# Tuning a minibinder against a Planctomycetota nucleotidyl transferase domain

The starting design is a helical, 90-residue minibinder that lays its second and third helices against a polymerase nucleotidyl transferase domain-containing protein from Planctomycetota. All structures and outcomes here are model predictions; none comes from an experiment.

Target sequence: MLAERTRGLLRESLSRHVPGTAVWVYGSLVKPGRFHEWSDVDVALESLPAGMTLEYLQSLLSADVGREADVCLIDRTRLKPVIEGSGERWIA

Starting design: NPVLDDVAELIKEAVKKGVIPKKVAEYYLEQIEKIEEAERRGERRRAKKIKRRLAKFLALLKELFREKGEEEDAEEAEKLYRELEEEIKQ

The binder's second helix sets Lys23, Val24 and Tyr27 against a target helix and the loop that follows it. From the third helix, binder Arg46 touches target Trp38, binder Arg53 forms salt bridges with target Asp40, Glu68 and Asp70, and binder Leu60 rests on target Glu55 and Tyr56.

Each trial mutates the running best, initially this design, and is compared with it. Mutations are always in the binder.

## Trial 1

The mutations are p.Lys23Ala, p.Tyr27Ile, p.Ile50Phe and p.Phe57Met. Lys23 touches target Ala63 and pairs with Asp64. Tyr27 covers target Ser62, Ala63, Gly66 and Arg67 and hydrogen-bonds to the Glu68 backbone. Phe57 grazes target Ser59, and Ile50 has no steady partner. Do these mutations undermine predicted binding?

Result: Yes, severely. The model finds no reliable placement. Losing a salt bridge and a broad ring may explain this, though the four effects cannot be separated.

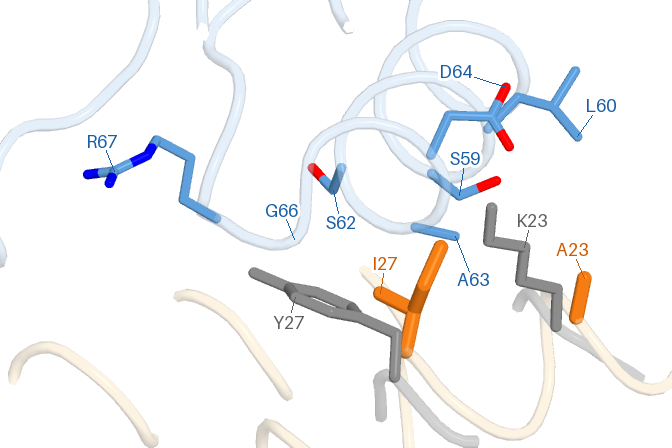
Mutations p.Tyr27Ile and p.Lys23Ala, overlaid on the earlier pose near target Ser62, Ala63, Asp64 and Gly66, with old side chains gray, new ones orange and target residues blue. Here and below, any dashes link polar atoms that lie close in one sampled model; only those that persist from model to model count as bonds in the text.

## Trial 2

Here p.Tyr27Ser replaces the ring over the target loop, and p.Leu60His replaces the leucine on target Glu55 and Tyr56. What is your verdict on predicted binding: a help, a hindrance or neither?

Result: A major hindrance. No convincing complex emerges. Serine is probably too short to cover the loop, and histidine brings polarity to a hydrophobic contact.

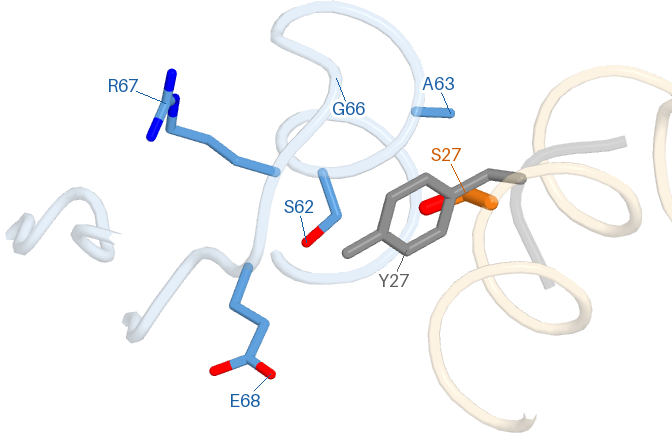
Mutation p.Tyr27Ser beside target Ser62, Ala63, Gly66, Arg67 and Glu68.

## Trial 3

Mutation p.Lys23Ile changes the partner of target Asp64, while p.Leu60Arg changes the residue on target Glu55 and Tyr56. Is this variant predicted to bind better or worse than the running best?

Result: Far worse, with no trustworthy pose. Isoleucine cannot form a salt bridge, and arginine may pack poorly despite the nearby glutamate. Either could be responsible.

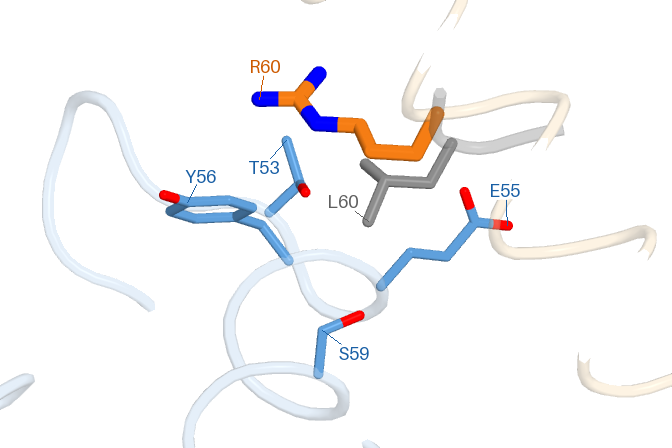
Mutation p.Leu60Arg near target Glu55, Tyr56 and Ser59.

## Trial 4

Alone, p.Tyr27Phe removes the hydroxyl from the residue that hydrogen-bonds to the backbone of target Glu68. Would the modelled binder hold on more firmly?

Result: No, about as firmly as before, and the starting design stays. Phe27 loses the hydrogen bond but still covers target Ser62, Ala63, Gly66 and Arg67, suggesting that the ring does the useful work.

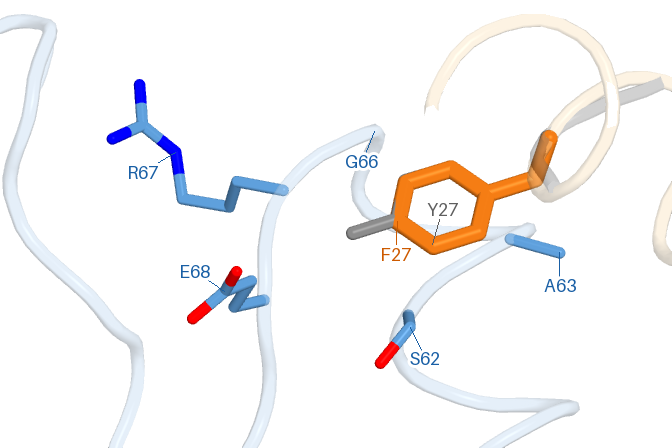
Mutation p.Tyr27Phe with target Ser62, Ala63, Gly66, Arg67 and Glu68.

## Trial 5

Mutation p.Val24Asn alters a second-helix residue nestled against target Ser59, Leu60 and Ala63. Claim: this variant is a better predicted binder than the running best. Agree or disagree?

Result: Disagree; it fares far worse and has no dependable pose. Asparagine is close to valine in size, but its amide probably pays for shedding water on this largely nonpolar patch.

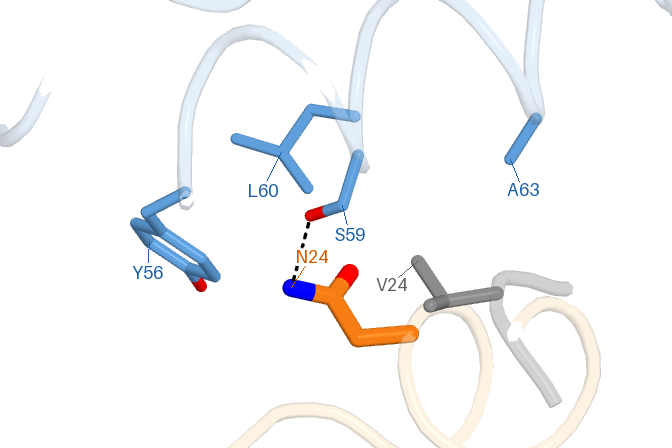
Mutation p.Val24Asn facing target Tyr56, Ser59, Leu60 and Ala63.

## Trial 6

This trial combines p.Pro2Met, in the first helix and without steady target contact, with p.Tyr27Phe, over the target loop. Does the pair undermine what the running best is predicted to do well?

Result: No, it builds on it and becomes the running best. Phe27 packs as in trial 4, where it was neutral, so the gain seems to need Met2. That residue has no steady target contact either, leaving the improvement unexplained by the interface.

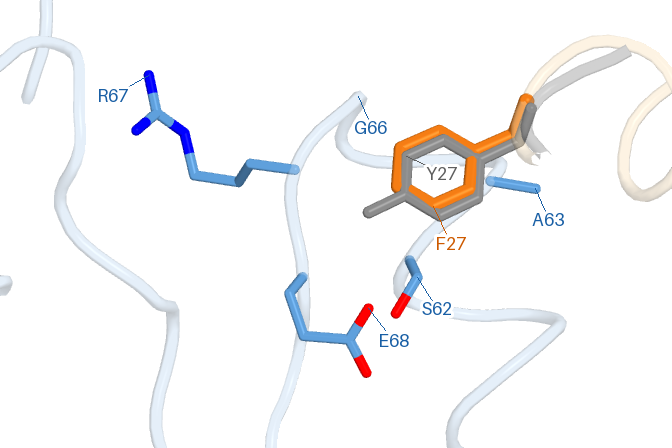
Mutation p.Tyr27Phe against target Ser62, Ala63, Gly66 and Arg67.

## Trial 7

The mutations are p.Pro21Tyr, p.Phe27Tyr, p.Tyr28Thr and p.Arg53Lys. Pro21, in a loop, brushes target Tyr56 and Leu60, and Tyr28 brushes target Ser59 and Ser62. Phe27 covers the target loop, while Arg53 pairs with target Asp40 and leans on Glu68. For predicted binding, is this a help, a hindrance or neither?

Result: A large hindrance. The binder cannot be placed with confidence. Tyrosine at 27 was tolerated earlier, so suspicion falls more on the other three mutations.

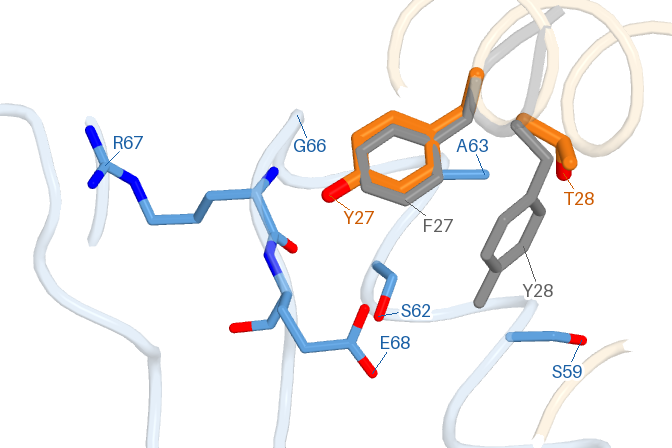
Mutations p.Phe27Tyr and p.Tyr28Thr, overlaid on the earlier pose near target Ser59, Ser62, Ala63 and Glu68.

## Trial 8

Mutation p.Arg53Phe puts an uncharged ring in place of the third-helix arginine that pairs with target Asp40 and leans on Glu68. Would you expect better or worse predicted binding?

Result: Far better, and Phe53 joins the running best. It packs on target Glu68, while binder Lys49 takes over the salt bridge to Asp40. Binder Tyr28 settles onto target Ser59, although binder Lys23 now lies near the like-charged target Arg16. The flat ring plausibly covers the glutamate's hydrocarbon stem, leaving charge pairing to the lysine one turn away.

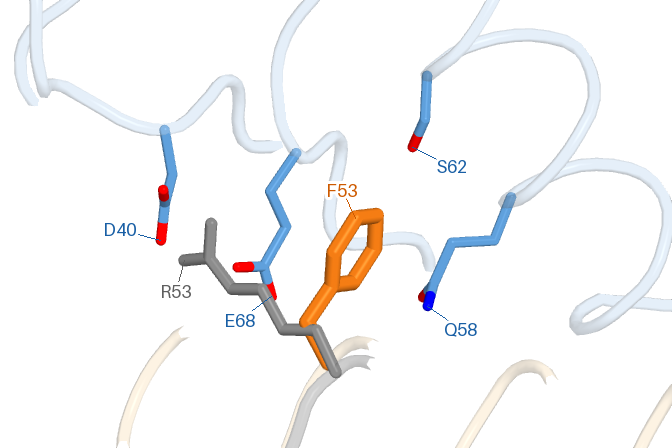
Mutation p.Arg53Phe among target Asp40, Gln58, Ser62 and Glu68.

## Trial 9

Mutations p.Phe27Met and p.Tyr28Phe change neighboring rings, one over the target loop and one on target Ser59. Would this binder be predicted to grip more firmly?

Result: No, much less firmly, and its position becomes uncertain. Both replacements are hydrophobic, so ring shape at 27, the hydroxyl at 28, or both may matter.

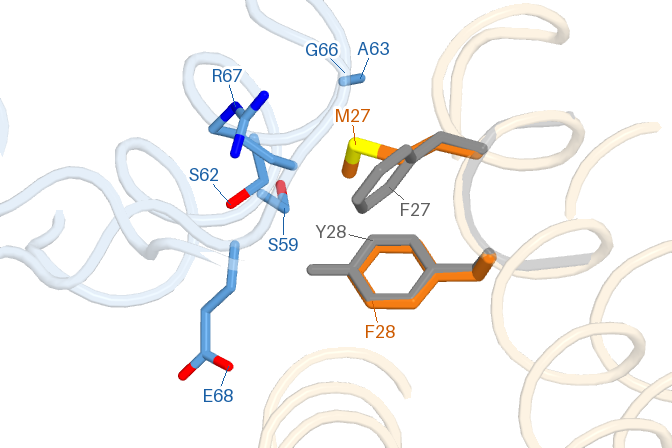
Mutations p.Phe27Met and p.Tyr28Phe, overlaid on the earlier pose near target Ser59, Ser62, Ala63 and Gly66.

## Trial 10

The mutations are p.Val15Glu, p.Phe27Tyr, p.Phe53Lys and p.Ile88Val. Val15 and Ile88 have no steady target partners, Phe27 covers the target loop, and Phe53 lies on target Glu68. Claim: predicted binding improves. Agree or disagree?

Result: Disagree; it is far worse. Tyr27 keeps the loop packing, and Lys53 touches target Glu68 and pairs with Asp70. Binder Lys49 loses a salt bridge to target Glu68, while binder Lys23 no longer sits close to target Arg16. The new charge pair may be poor compensation for the ring at 53, though the distant mutations could also contribute.

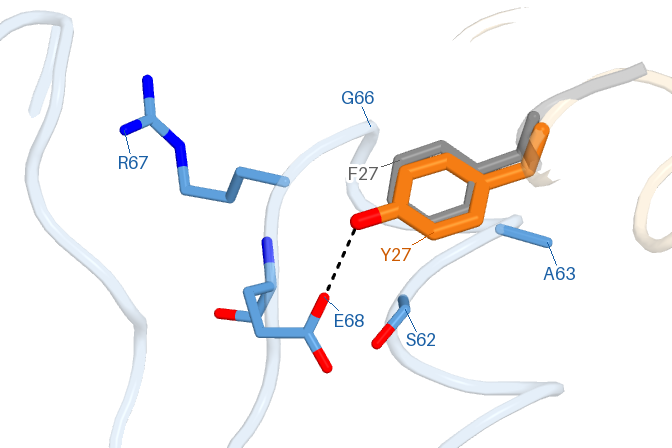
Mutation p.Phe27Tyr beside target Ser62, Ala63, Gly66 and Arg67.

## Trial 11

Mutations p.Phe53Leu and p.Phe57Tyr alter third-helix rings resting on target Glu68 and Ser59, respectively. Do they undermine the predicted interaction?

Result: Yes, greatly. Both new residues keep those partners, but binder Lys49 loses its salt bridge to target Glu68. Leucine may cover the glutamate less well, or the added hydroxyl at 57 may fit badly.

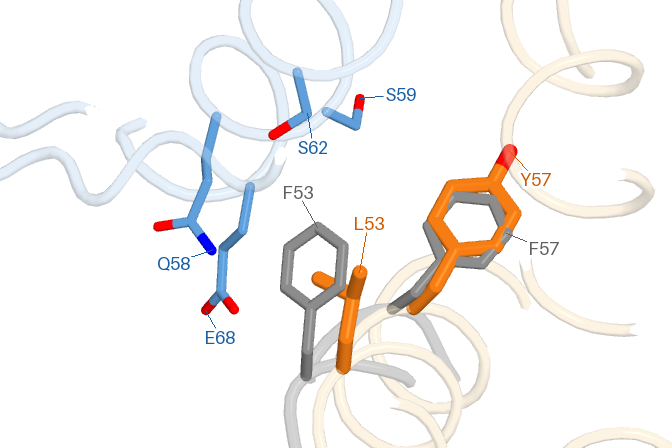
Mutations p.Phe53Leu and p.Phe57Tyr near target Gln58, Ser59, Ser62 and Glu68.

## Trial 12

This trial makes p.Phe27Ile, p.Phe53Trp, p.Phe57Tyr and p.Leu60Phe. The old residues rest, in order, on the target's loop, its Glu68, its Ser59, and its Glu55 and Tyr56. What is your verdict on predicted binding?

Result: A severe hindrance, with no credible docking. Three larger side chains may crowd the third helix's contact face, while isoleucine probably covers less of the target loop.

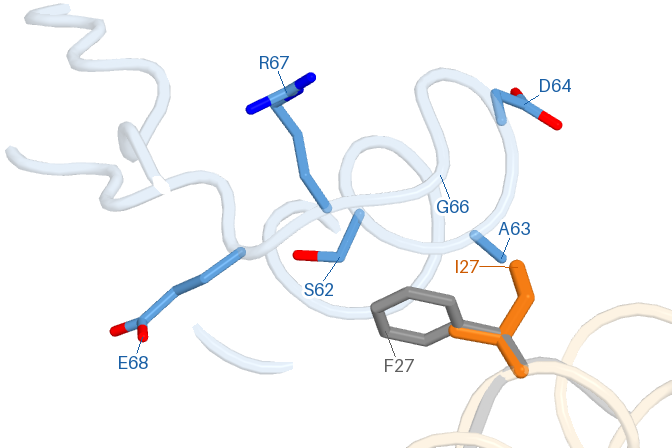
Mutation p.Phe27Ile, overlaid on the earlier pose near target Ser62, Ala63, Gly66 and Arg67.

## Trial 13

The mutations are p.Val24Arg, p.Tyr28Glu, p.Phe53Met and p.Phe57Gln. Val24 now only skims target Ser59, Leu60 and Ala63. Tyr28 and Phe57 share target Ser59, and Phe53 covers target Glu68. Is the variant expected to bind better or worse?

Result: Far worse. The model settles on no clear arrangement. Removing three rings and adding two charges probably dismantles much of the nonpolar face.

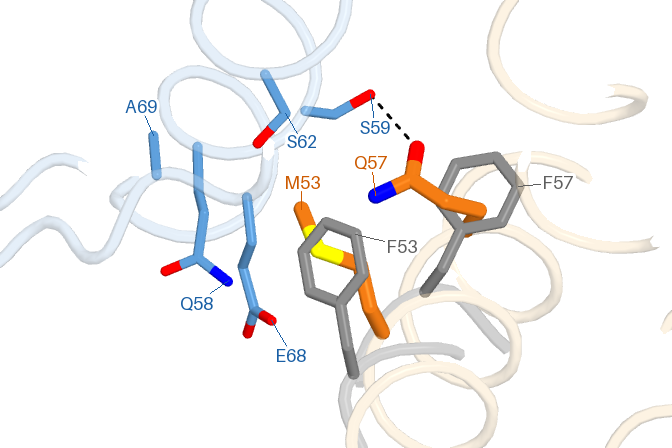
Mutations p.Phe53Met and p.Phe57Gln near target Gln58, Ser59, Ser62 and Glu68.

## Trial 14

Here the mutations are p.Pro21Glu, p.Lys23Ile, p.Phe27Tyr and p.Phe53Arg. Pro21 grazes target Tyr56 and Leu60. Lys23 touches target Ala63 and pairs with Asp64, close to Arg16. The two rings cover the target's loop and Glu68. Would the predicted hold be firmer?

Result: No, far weaker. Glu21 makes a backbone hydrogen bond with target Tyr56, Tyr27 bonds to the target's Glu68 backbone, and Arg53 pairs with that glutamate. Binder Tyr28 also gains a hydrogen bond to target Ser59.

However, Ile23 keeps only target Ala63, Tyr27 leaves target Gly66, binder Phe57 leaves target Ser59, and binder Lys49 loses both salt bridges. The new polar contacts apparently cannot offset these losses.

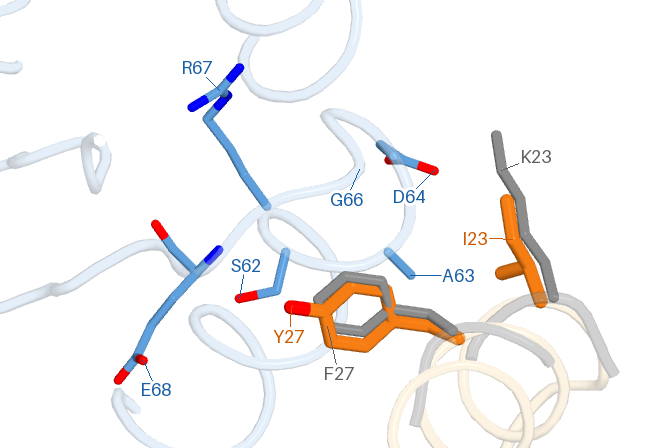
Mutations p.Phe27Tyr and p.Lys23Ile beside target Ser62, Ala63, Asp64, Arg67 and Glu68.

## Trial 15

Alone, p.Phe27Met swaps the ring on target Ser62, Ala63, Gly66 and Arg67 for a flexible hydrophobic chain. Claim: this improves predicted binding. Agree or disagree?

Result: Disagree; it is far worse. Met27 retains only target Ser62 and Ala63, and binder Tyr28 loses its packing on target Ser59. Glycine leaves the backbone exposed, and a flat ring seems especially suited to lying on it. This mutation could suffice to explain trial 9.

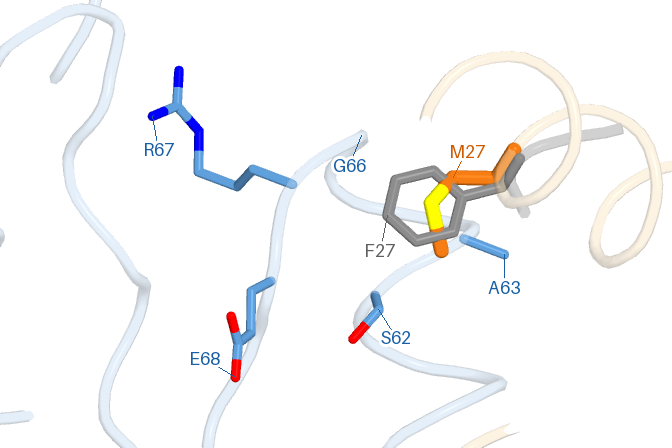
Mutation p.Phe27Met with target Ser62, Ala63, Gly66 and Arg67.

## Trial 16

Mutation p.Phe53Met replaces the ring on target Glu68, and p.Leu60Ala shortens the residue on target Glu55 and Tyr56. Does this undermine predicted binding?

Result: Yes, plainly. Met53 still touches target Glu68, but Ala60 reaches only target Glu55. Losing the tyrosine contact is a plausible cost, though it cannot be separated from losing the ring.

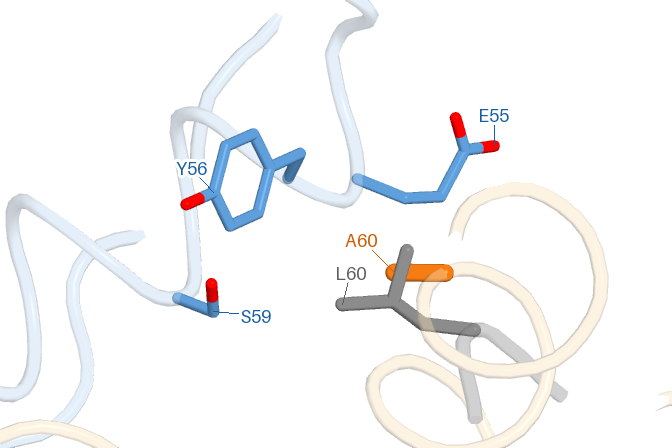
Mutation p.Leu60Ala near target Glu55, Tyr56 and Ser59.

## Trial 17

Mutation p.Lys34Glu reverses the charge of a second-helix residue with no steady target partner. In the prediction, is it a help, a hindrance or neither?

Result: Neither, really, and it is not carried forward. Glu34 merely brushes target Trp38, probably too peripheral a contact for the charge to matter.

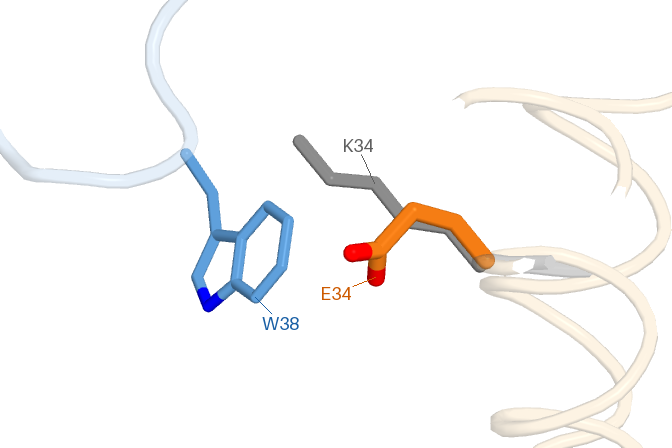
Mutation p.Lys34Glu near target Trp38.

## Trial 18

Mutations p.Phe27His and p.Leu60Asn make two hydrophobic residues polar, one over the target loop and one on target Glu55 and Tyr56. Is predicted binding better or worse?

Result: Far worse, with no well-defined pose. Histidine is aromatic and asparagine resembles leucine in shape, so shape without hydrophobicity appears insufficient at one or both sites.

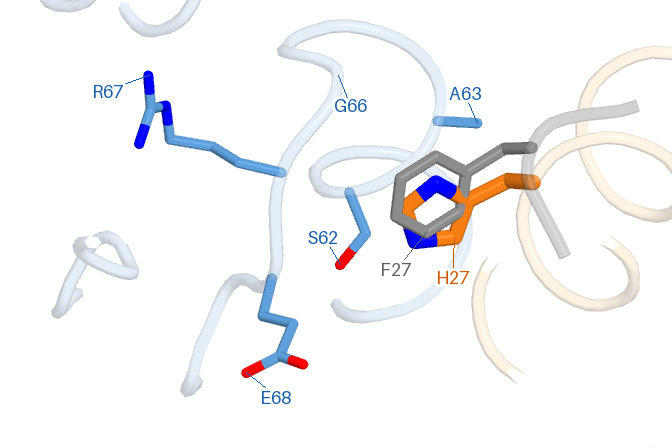
Mutation p.Phe27His beside target Ser62, Ala63, Gly66 and Arg67.

## Trial 19

The mutations are p.Val15Gly, p.Glu30Gln, p.Ile50Leu and p.Glu87Gln, one in each helix. None of the old residues steadily touches the target. Would the modelled binder hold on more firmly?

Result: Yes, more firmly, and all four are carried forward. The new residues make no steady target contacts either, so contacts do not explain the gain. Removing two negative charges might help against the target's acidic patch, but no mutation is isolated.

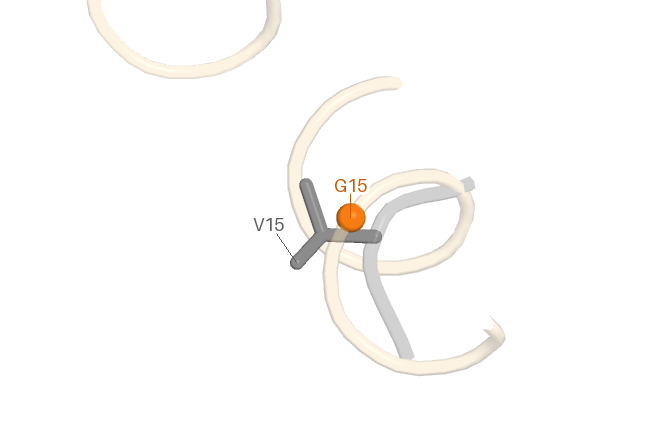
Mutation p.Val15Gly, with no target residue close enough to be drawn.

## The overall best

The trial 19 design is the overall best, with a confidently modelled interface and far better predicted binding than the start. It carries p.Pro2Met, p.Val15Gly, p.Tyr27Phe, p.Glu30Gln, p.Ile50Leu, p.Arg53Phe and p.Glu87Gln.

Final design: NMVLDDVAELIKEAGKKGVIPKKVAEFYLQQIEKIEEAERRGERRRAKKLKRFLAKFLALLKELFREKGEEEDAEEAEKLYRELEEQIKQ

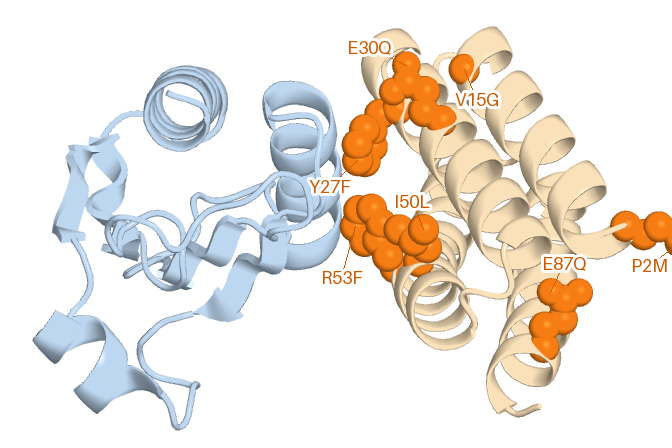
The whole final complex, with the target pale blue, the binder pale orange and side chains that differ from the start as orange spheres.

## What this target wants from a binder

The predictions favor a largely nonpolar face edged by lysines. Binder position 27 needs a broad ring, phenylalanine or tyrosine, over target Ser62, Ala63, Gly66 and Arg67. At binder position 53, phenylalanine on target Glu68 is strongly preferred to arginine. Position 24 suits a small hydrophobic residue against target Ala63.

The remaining support comes from binder Tyr28 and Phe57 on target Ser59, binder Leu60 on target Glu55 and Tyr56, and binder Leu64 on that same tyrosine. Binder Lys23 pairs with target Asp64, and binder Lys49 with target Asp40 and Glu68. None of these is mutated alone, so their individual importance is less certain.

The predictions argue against losing the ring at binder position 27 or putting a polar residue at 24 and, more tentatively, against shrinking Leu60 or making it polar. Above all, they discourage trading aromatic packing for extra salt bridges or hydrogen bonds.